# A nanobody against a Nitrospirota copper chaperone

The target is a copper chaperone from a Nitrospirota bacterium, and the sequence used here may be just one domain of the protein.

Target sequence: MKEDTLKIEGLHCGHCTALVKRSLEITKGVESAEVTLKSVKVAYDENLASREDLEAAITRFGYKVTSRRGHEPI

The binder is a 122-residue nanobody (VHH), with three variable loops, CDR1 to CDR3, on a conserved framework.

Starting design: QVQLQESGGGLVQAGGSLRLSCAASGNTSSIPIMGWYRQAPGKEREFVAGILDDGLPAYADSVKGRFTISRDNAKNTVYLQMNSLKPEDTAVYYCAVDLRPSRSLRGVPVYWGQGTQVTVSS

This is the structural model for those sequences.
Amino acid sequence: MKEDTLKIEGLHCGHCTALVKRSLEITKGVESAEVTLKSVKVAYDENLASREDLEAAITRFGYKVTSRRGHEPI
Amino acid sequence: QVQLQESGGGLVQAGGSLRLSCAASGNTSSIPIMGWYRQAPGKEREFVAGILDDGLPAYADSVKGRFTISRDNAKNTVYLQMNSLKPEDTAVYYCAVDLRPSRSLRGVPVYWGQGTQVTVSS
Repeated sequence: MKEDTLKIEGLHCGHCTALVKRSLEITKGVESAEVTLKSVKVAYDENLASREDLEAAITRFGYKVTSRRGHEPI
Repeated sequence: QVQLQESGGGLVQAGGSLRLSCAASGNTSSIPIMGWYRQAPGKEREFVAGILDDGLPAYADSVKGRFTISRDNAKNTVYLQMNSLKPEDTAVYYCAVDLRPSRSLRGVPVYWGQGTQVTVSS
């Protein structure tokens, strides 16, 4: 069981954070998620969910994950 | 497998209204999240609106106050009421649904519709 905090930016809507939270909660291997306008704190089983899976659950709603700024997508 | 059938697109003058529908069929038990996305020529697909299975809606800032998302859980159908349409709303609109992941796959399976064209003339 692992816990990560991801920095995010983009959407400025509290209900959008609820969508992200729900998306993370239904992701296989995710135990819990706390979502704010600026961050996601997620507890998950790293054998069942990858960092890619967590980021996809966030970015589909217009948020960006800034803690993974690099040349290549995840 | 899930099949999504979108309808309701078309040509409308600025200030007009359209209502999009998307029915999900196939292996569709409870669908946690349904939503609408759009892609204009030369742009990336962007989120428009989403709605949880308990009915909580969320909207992109560009459409808030003009668009209303709703869903009928008995029919596994999501709707997008689009009012006060502007030329910049012109795009292909895609329905998307999130299903619970299978026991052997990672992530959340997202299924996409074929898209329906919405054109808003000035």

Residues are numbered sequentially along each chain, not by an antibody scheme. On the target, the site spans a helical stretch carrying Leu19, Arg22, Ser23 and Ile26, with His15 and Cys16 at one end and the loop residue Lys28 beyond the other. Arg60 and Phe61 contribute from another helix.

Every structure and effect on binding described here is a computed estimate, and none has been measured. Each step makes one swap in the current lead, which to begin with is the starting design.

## CDR3 and CDR1

The first step, Gly107→Ser, is disfavored by the calculation. Gly107 of CDR3 only grazes the target's Thr27, Lys28 and Asp53, yet with serine there the binder can no longer be placed with confidence. Glycine allows tight turns and close approaches that other residues resist, and the loop may need that freedom here. The swap is dropped.

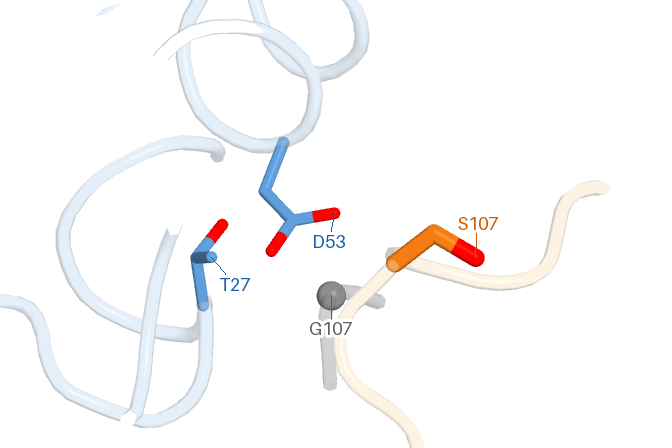
Gly107→Ser near the target's Thr27 and Asp53, with the old residue in gray, the new one in orange and the target's residues in blue. In every panel, a dashed line is a polar contact in that particular model; some don't hold up in repeat predictions, and the text doesn't count them.

With Asp98→Phe, also in CDR3, the modelled interface improves. The aspartate forms a salt bridge with the target's Arg60, whereas the phenylalanine packs against both Arg60 and Phe61. Elsewhere, the binder's Leu56 gains the target's Ala18, its Asp61 hydrogen-bonds to the target's His12, and its Arg100 settles against the target's Ile26. An aromatic ring can lie along an arginine side chain while also meeting another ring, which plausibly repays the lost charge pair. This design becomes the current lead.

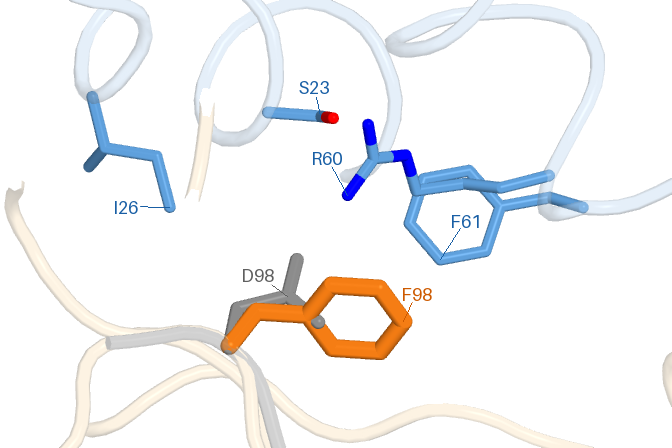
Asp98→Phe with the target's Ser23, Ile26, Arg60 and Phe61.

Next door, Leu99→Arg comes out far behind in the prediction. The leucine just brushes the target's Ile26, the arginine finds no lasting partner, and the binder's Leu56 loses its packing on the target's Ala18. So small a change in contacts hardly explains so large a setback. Leu99 may instead help support CDR3, a job for which a long, charged side chain is poorly suited.

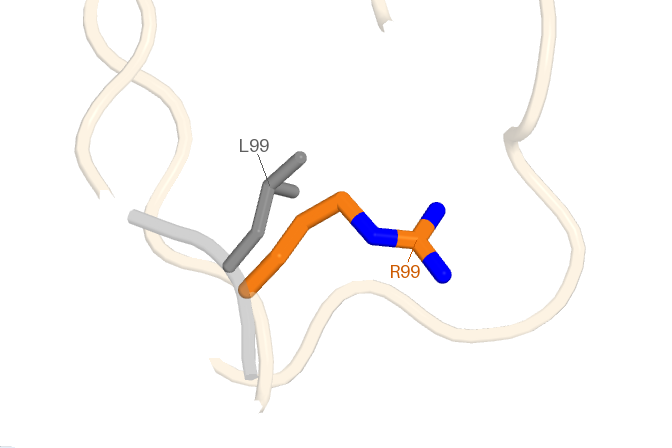
Leu99→Arg, with no target residue near enough to be drawn.

Leu99→Phe underperforms in silico too, though less severely. The ring brushes the target's Ile26 much as leucine does, but the salt bridge from the binder's Arg106 to the target's Asp53 disappears. Being hydrophobic is apparently not enough: both replacements are larger than leucine, and both may disturb the loop. Leu99 stays.

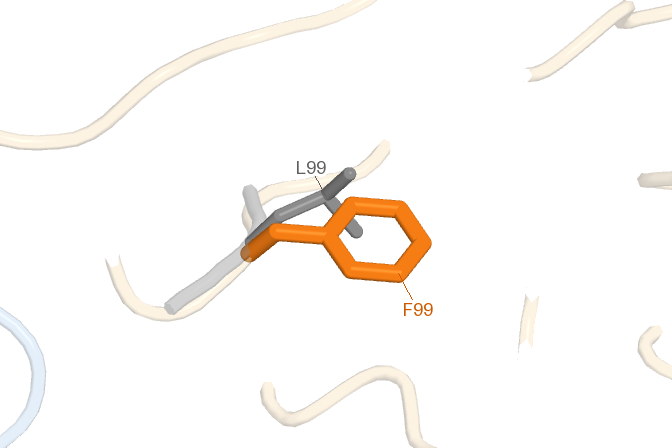
Leu99→Phe, shown without target residues because none lies close enough.

In CDR1, Pro32→Lys is strongly disfavored by the calculation. The proline rests on the target's Ile26, and with lysine the model finds no reliable arrangement of the complex. The swap replaces a compact, nonpolar ring with a flexible, charged chain and also loosens the backbone. Either change could be responsible, and the current lead keeps its proline.

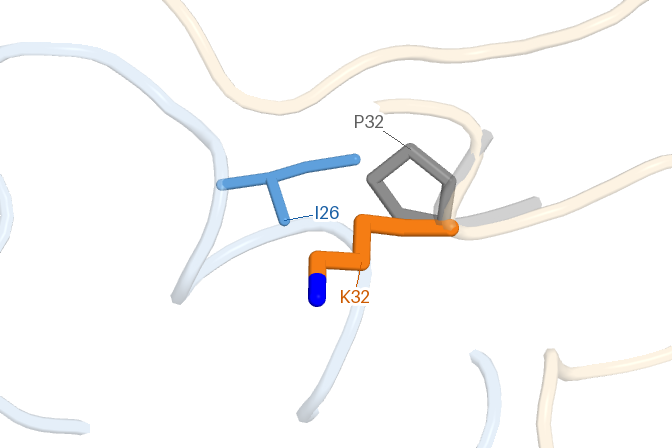
Pro32→Lys beside the target's Ile26.

## Around the target's Arg22, Ile26 and Arg60

Back in CDR3, Pro109→Glu comes out ahead in the prediction. Neither residue makes a persistent contact with the target, and the only other difference is that the binder's Pro101 stops packing on the target's Lys28. The contacts do not explain the gain, which might come from loop shape or longer-range electrostatics. Glu109 joins Phe98 in the current lead.

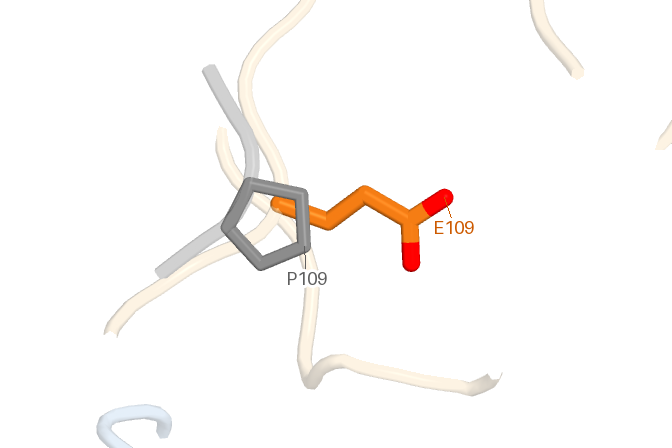
Pro109→Glu, with no target residue within drawing range.

The binder's Asp53→Leu, in CDR2, leaves the prediction about level. The aspartate's salt bridge to the target's Arg22 goes, the leucine makes no steady contact in its place, and the binder's Pro32 also loses its packing on Arg22. Salt bridges exposed to water often contribute little, because both partners are well solvated when apart, and this may be such a case. With nothing gained, the aspartate is kept.

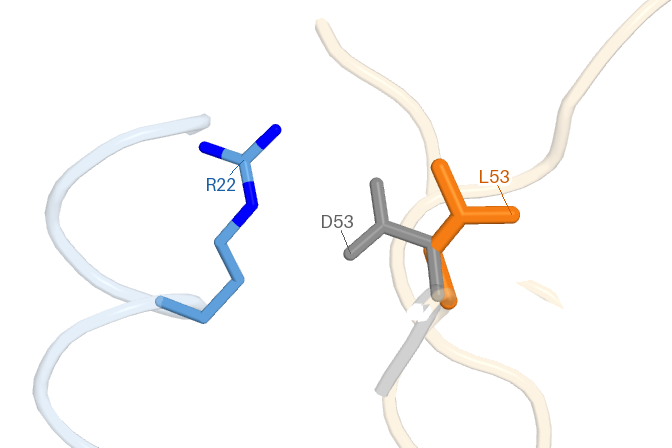
The binder's Asp53→Leu next to the target's Arg22.

With Arg100→Ile in CDR3, the modelled interface deteriorates. Both side chains pack on the target's Ile26, so the contacts offer no clear reason. One possibility is that isoleucine, which branches next to the backbone, fits this part of the loop less well than a longer chain with a slender base. The swap is not carried forward.

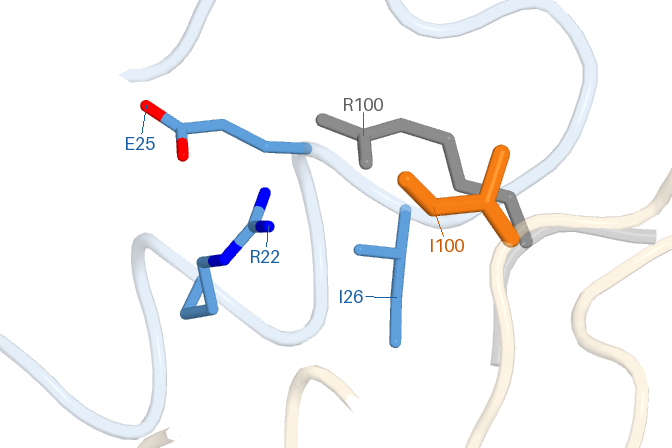
Arg100→Ile with the target's Arg22, Glu25 and Ile26.

Further along CDR3, Val108→Leu underperforms in silico. Valine packs against the target's Ile26, Thr27 and Arg60. Leucine keeps Ile26 and Arg60 but loses Thr27, while the binder's Pro101 regains the target's Lys28. The extra carbon and different branching probably seat the side chain less snugly between these neighbors.

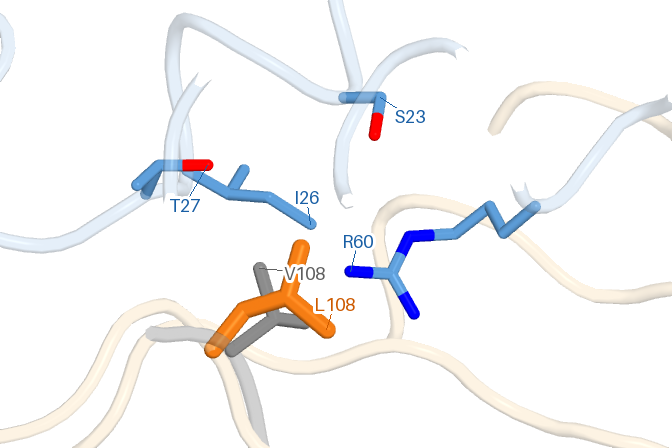
Val108→Leu among the target's Ser23, Ile26, Thr27 and Arg60.

Val108→Tyr likewise falls behind in the prediction. The tyrosine gives up the target's Ile26 and Thr27 and merely skims Arg60, and the binder's Arg106 loses its salt bridge to the target's Asp53. Taken together, the swaps at this position suggest a shallow niche that valine already fills, so Val108 remains.

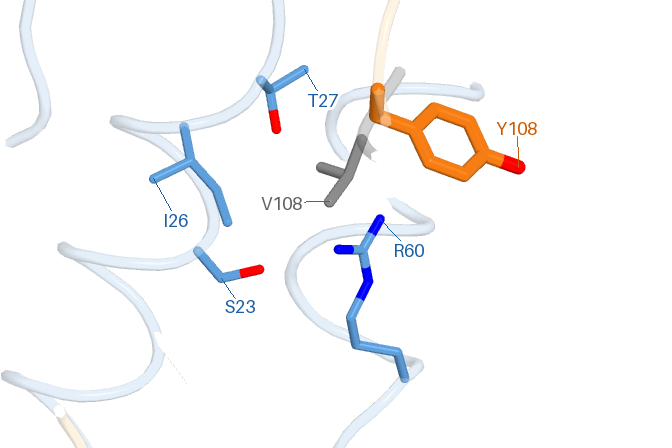
Val108→Tyr with the target's Ser23, Ile26, Thr27 and Arg60.

## The patch around the target's Leu19

In CDR2, Ala58→Gly is disfavored by the calculation. Alanine's methyl group packs on the target's Leu19, which glycine scarcely reaches. The loss spreads: the binder's Ile33 and Phe47 both come off Leu19, and its Phe98 comes off the target's Phe61. That methyl seems to help hold a whole hydrophobic cluster together.

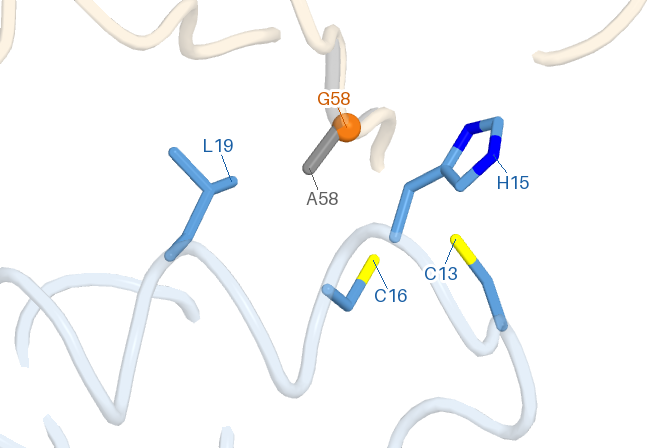
Ala58→Gly near the target's Cys13, His15, Cys16 and Leu19.

Going larger with Ala58→Phe, the modelled interface deteriorates sharply. The ring packs on the target's Cys16 as well as Leu19, and at the target's Lys28 the binder gains packing from Pro101 and a backbone hydrogen bond from Ser104. However, the binder's Phe47 loses the target's Leu19, its Pro32 loses Arg22, and its Pro57 loses a backbone hydrogen bond to His15. The ring probably shifts the binder to make room for itself, so new contacts come at the expense of overall fit. Alanine is retained.

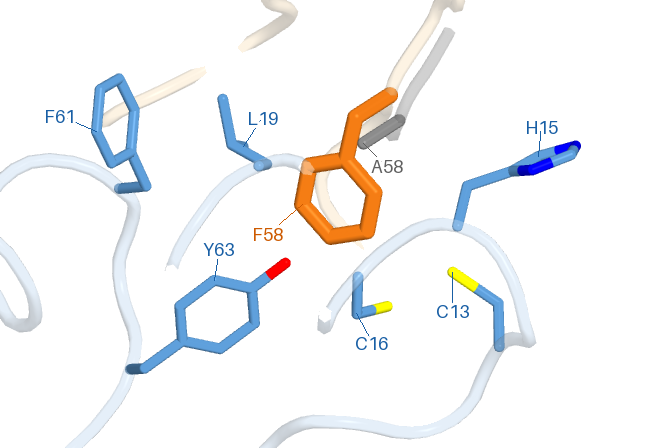
Ala58→Phe with the target's Cys13, His15, Cys16, Leu19, Phe61 and Tyr63.

Leu52→Ile, also in CDR2, outperforms the current lead in silico. Leucine packs on the target's Ala18, Leu19 and Arg22, and isoleucine keeps only Leu19 and Arg22. Nearby, the binder's Pro57 trades its backbone hydrogen bond to the target's His15 for packing on that residue, and the binder's Asp61 now packs on the target's His12. The two side chains are isomers, so shape is the likely cause, with the earlier branch perhaps letting CDR2 and the adjoining framework settle better. Ile52 enters the current lead.

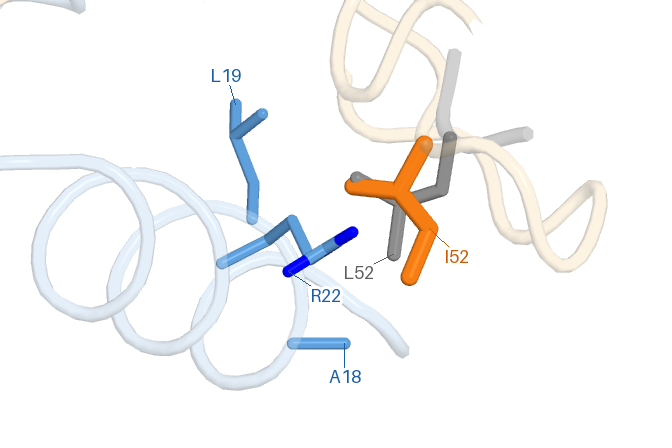
Leu52→Ile facing the target's Ala18, Leu19 and Arg22.

In CDR1, Ile33→Asn underperforms badly in silico. The isoleucine lies against the target's Leu19, Arg22, Ser23 and Phe61, and without it the predicted binding mode becomes uncertain. Asparagine is similar in size but polar. Burying its amide against a largely nonpolar surface would likely cost hydration with little in return, so Ile33 stays.

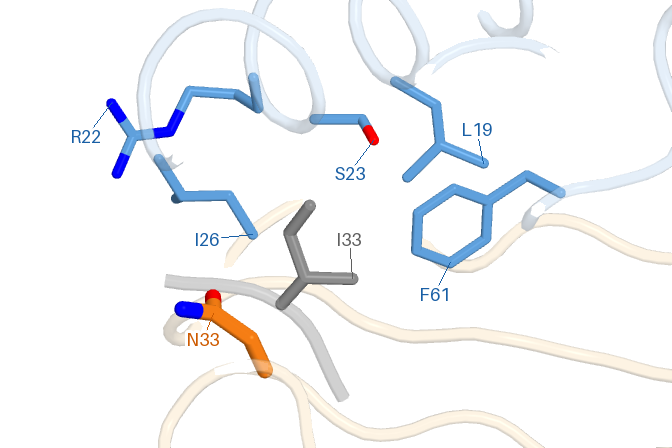
Ile33→Asn with the target's Leu19, Arg22, Ser23, Ile26 and Phe61.

## CDR3 along the target's Lys28 loop

Arg100→Glu makes little difference to the calculation. In the current lead, the arginine packs on the target's Ile26 and hydrogen-bonds to the backbone of Glu25. Glutamate keeps the packing and loses the bond. Since reversing the charge is tolerated while isoleucine is disfavored, this position may call for a flexible, polar-tipped side chain more than for any particular charge. Arginine is kept.

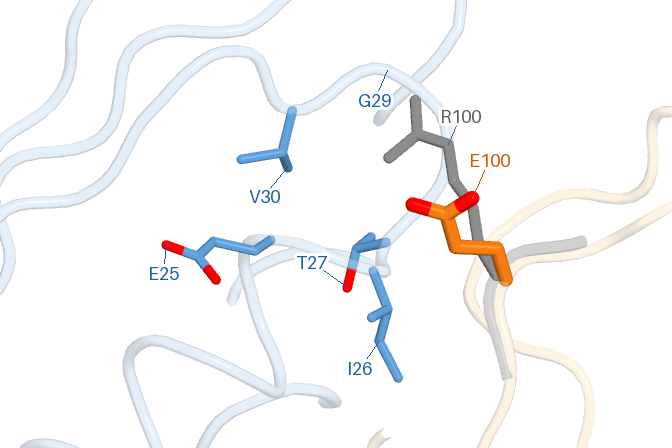
Arg100→Glu near the target's Glu25, Ile26, Thr27, Gly29 and Val30.

The design with Arg106→Thr performs about the same in silico. The arginine forms a salt bridge with the target's Asp53 and a hydrogen bond to the backbone of Leu48, while threonine only grazes the target's Lys28. These polar links appear dispensable, which also cautions against blaming their loss for the Leu99→Phe and Val108→Tyr results. The current lead is unchanged.

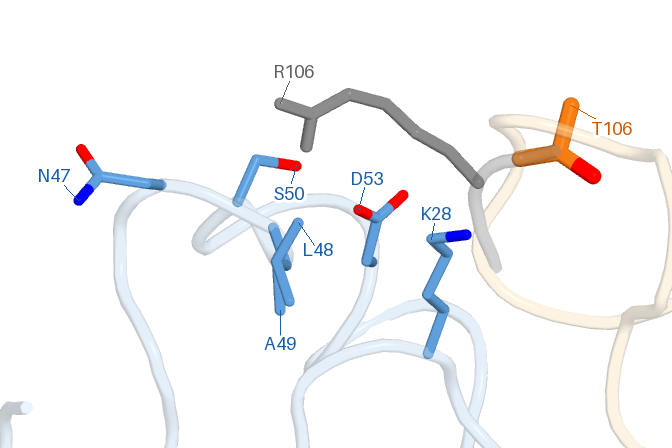
Arg106→Thr with the target's Lys28, Asn47, Leu48, Ala49, Ser50 and Asp53.

Leu105→Gly comes out roughly even in the prediction. The leucine makes only glancing contact with the target's Lys28, and the glycine forms a backbone hydrogen bond to it. The side chain seems to add little, or the new bond may offset the cost of a floppier loop. The swap is not adopted.

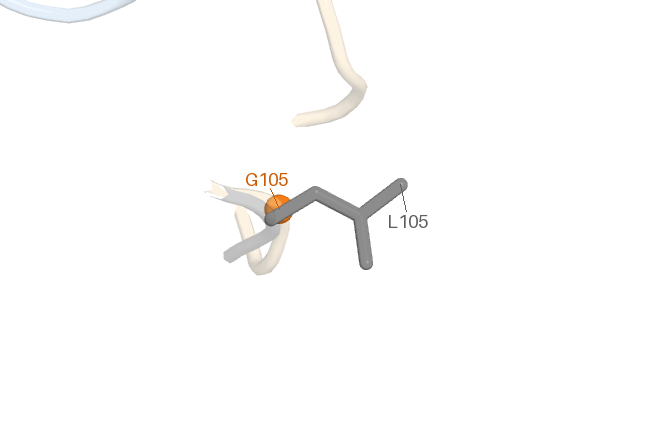
Leu105→Gly, with no target residue close enough to appear.

After Pro101→Ala, the modelled interface is essentially unchanged. Both residues pack on the target's Lys28, so a small nonpolar group appears sufficient, and proline's rigidity does not seem to be needed here. Pro101 remains in the current lead.

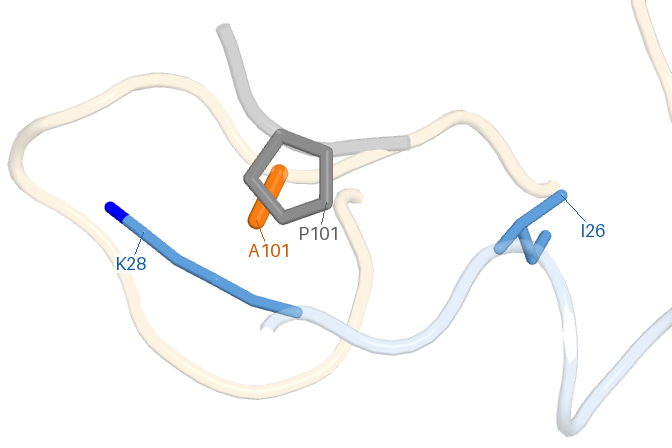
Pro101→Ala beside the target's Ile26 and Lys28.

## The whole interface

The best design carries Leu52→Ile/Asp98→Phe/Pro109→Glu. It comes out far ahead of the starting design in the prediction, and its interface is modelled with confidence.

Final design: QVQLQESGGGLVQAGGSLRLSCAASGNTSSIPIMGWYRQAPGKEREFVAGIIDDGLPAYADSVKGRFTISRDNAKNTVYLQMNSLKPEDTAVYYCAVFLRPSRSLRGVEVYWGQGTQVTVSS

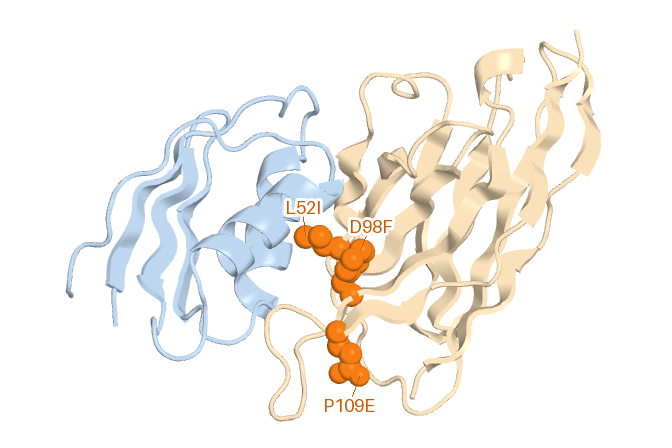
The final complex, with the target in pale blue, the binder in pale orange and the side chains that differ from the start as orange spheres.

The predictions favor a closely fitted, nonpolar cover over the target's Leu19, Ile26 and Phe61. On the binder, that means isoleucine at 33 and 52, alanine at 58, valine at 108, proline at 32 and an aromatic ring at 98 against the target's Arg60 and Phe61. The framework's Phe47 and Tyr37 also meet this surface in the model, though neither is varied.

Within CDR3, the calculation prefers glutamate to proline at 109, for reasons the contacts leave open, and supports keeping Leu99 and Gly107. In the final model, that glycine makes a backbone-to-backbone hydrogen bond with the target's Lys28. Position 100 accepts a flexible side chain of either charge, and binder positions 53, 101, 105 and 106 each tolerate the swap tried, even where it removes a salt bridge.

The predictions argue against polar or charged replacements at 32 and 33, isoleucine at 100, extra bulk at 58, 99, 107 or 108, and removal of the methyl at 58. Overall, they favor nonpolar side chains of well-matched size and shape over extra bulk or peripheral charge pairs.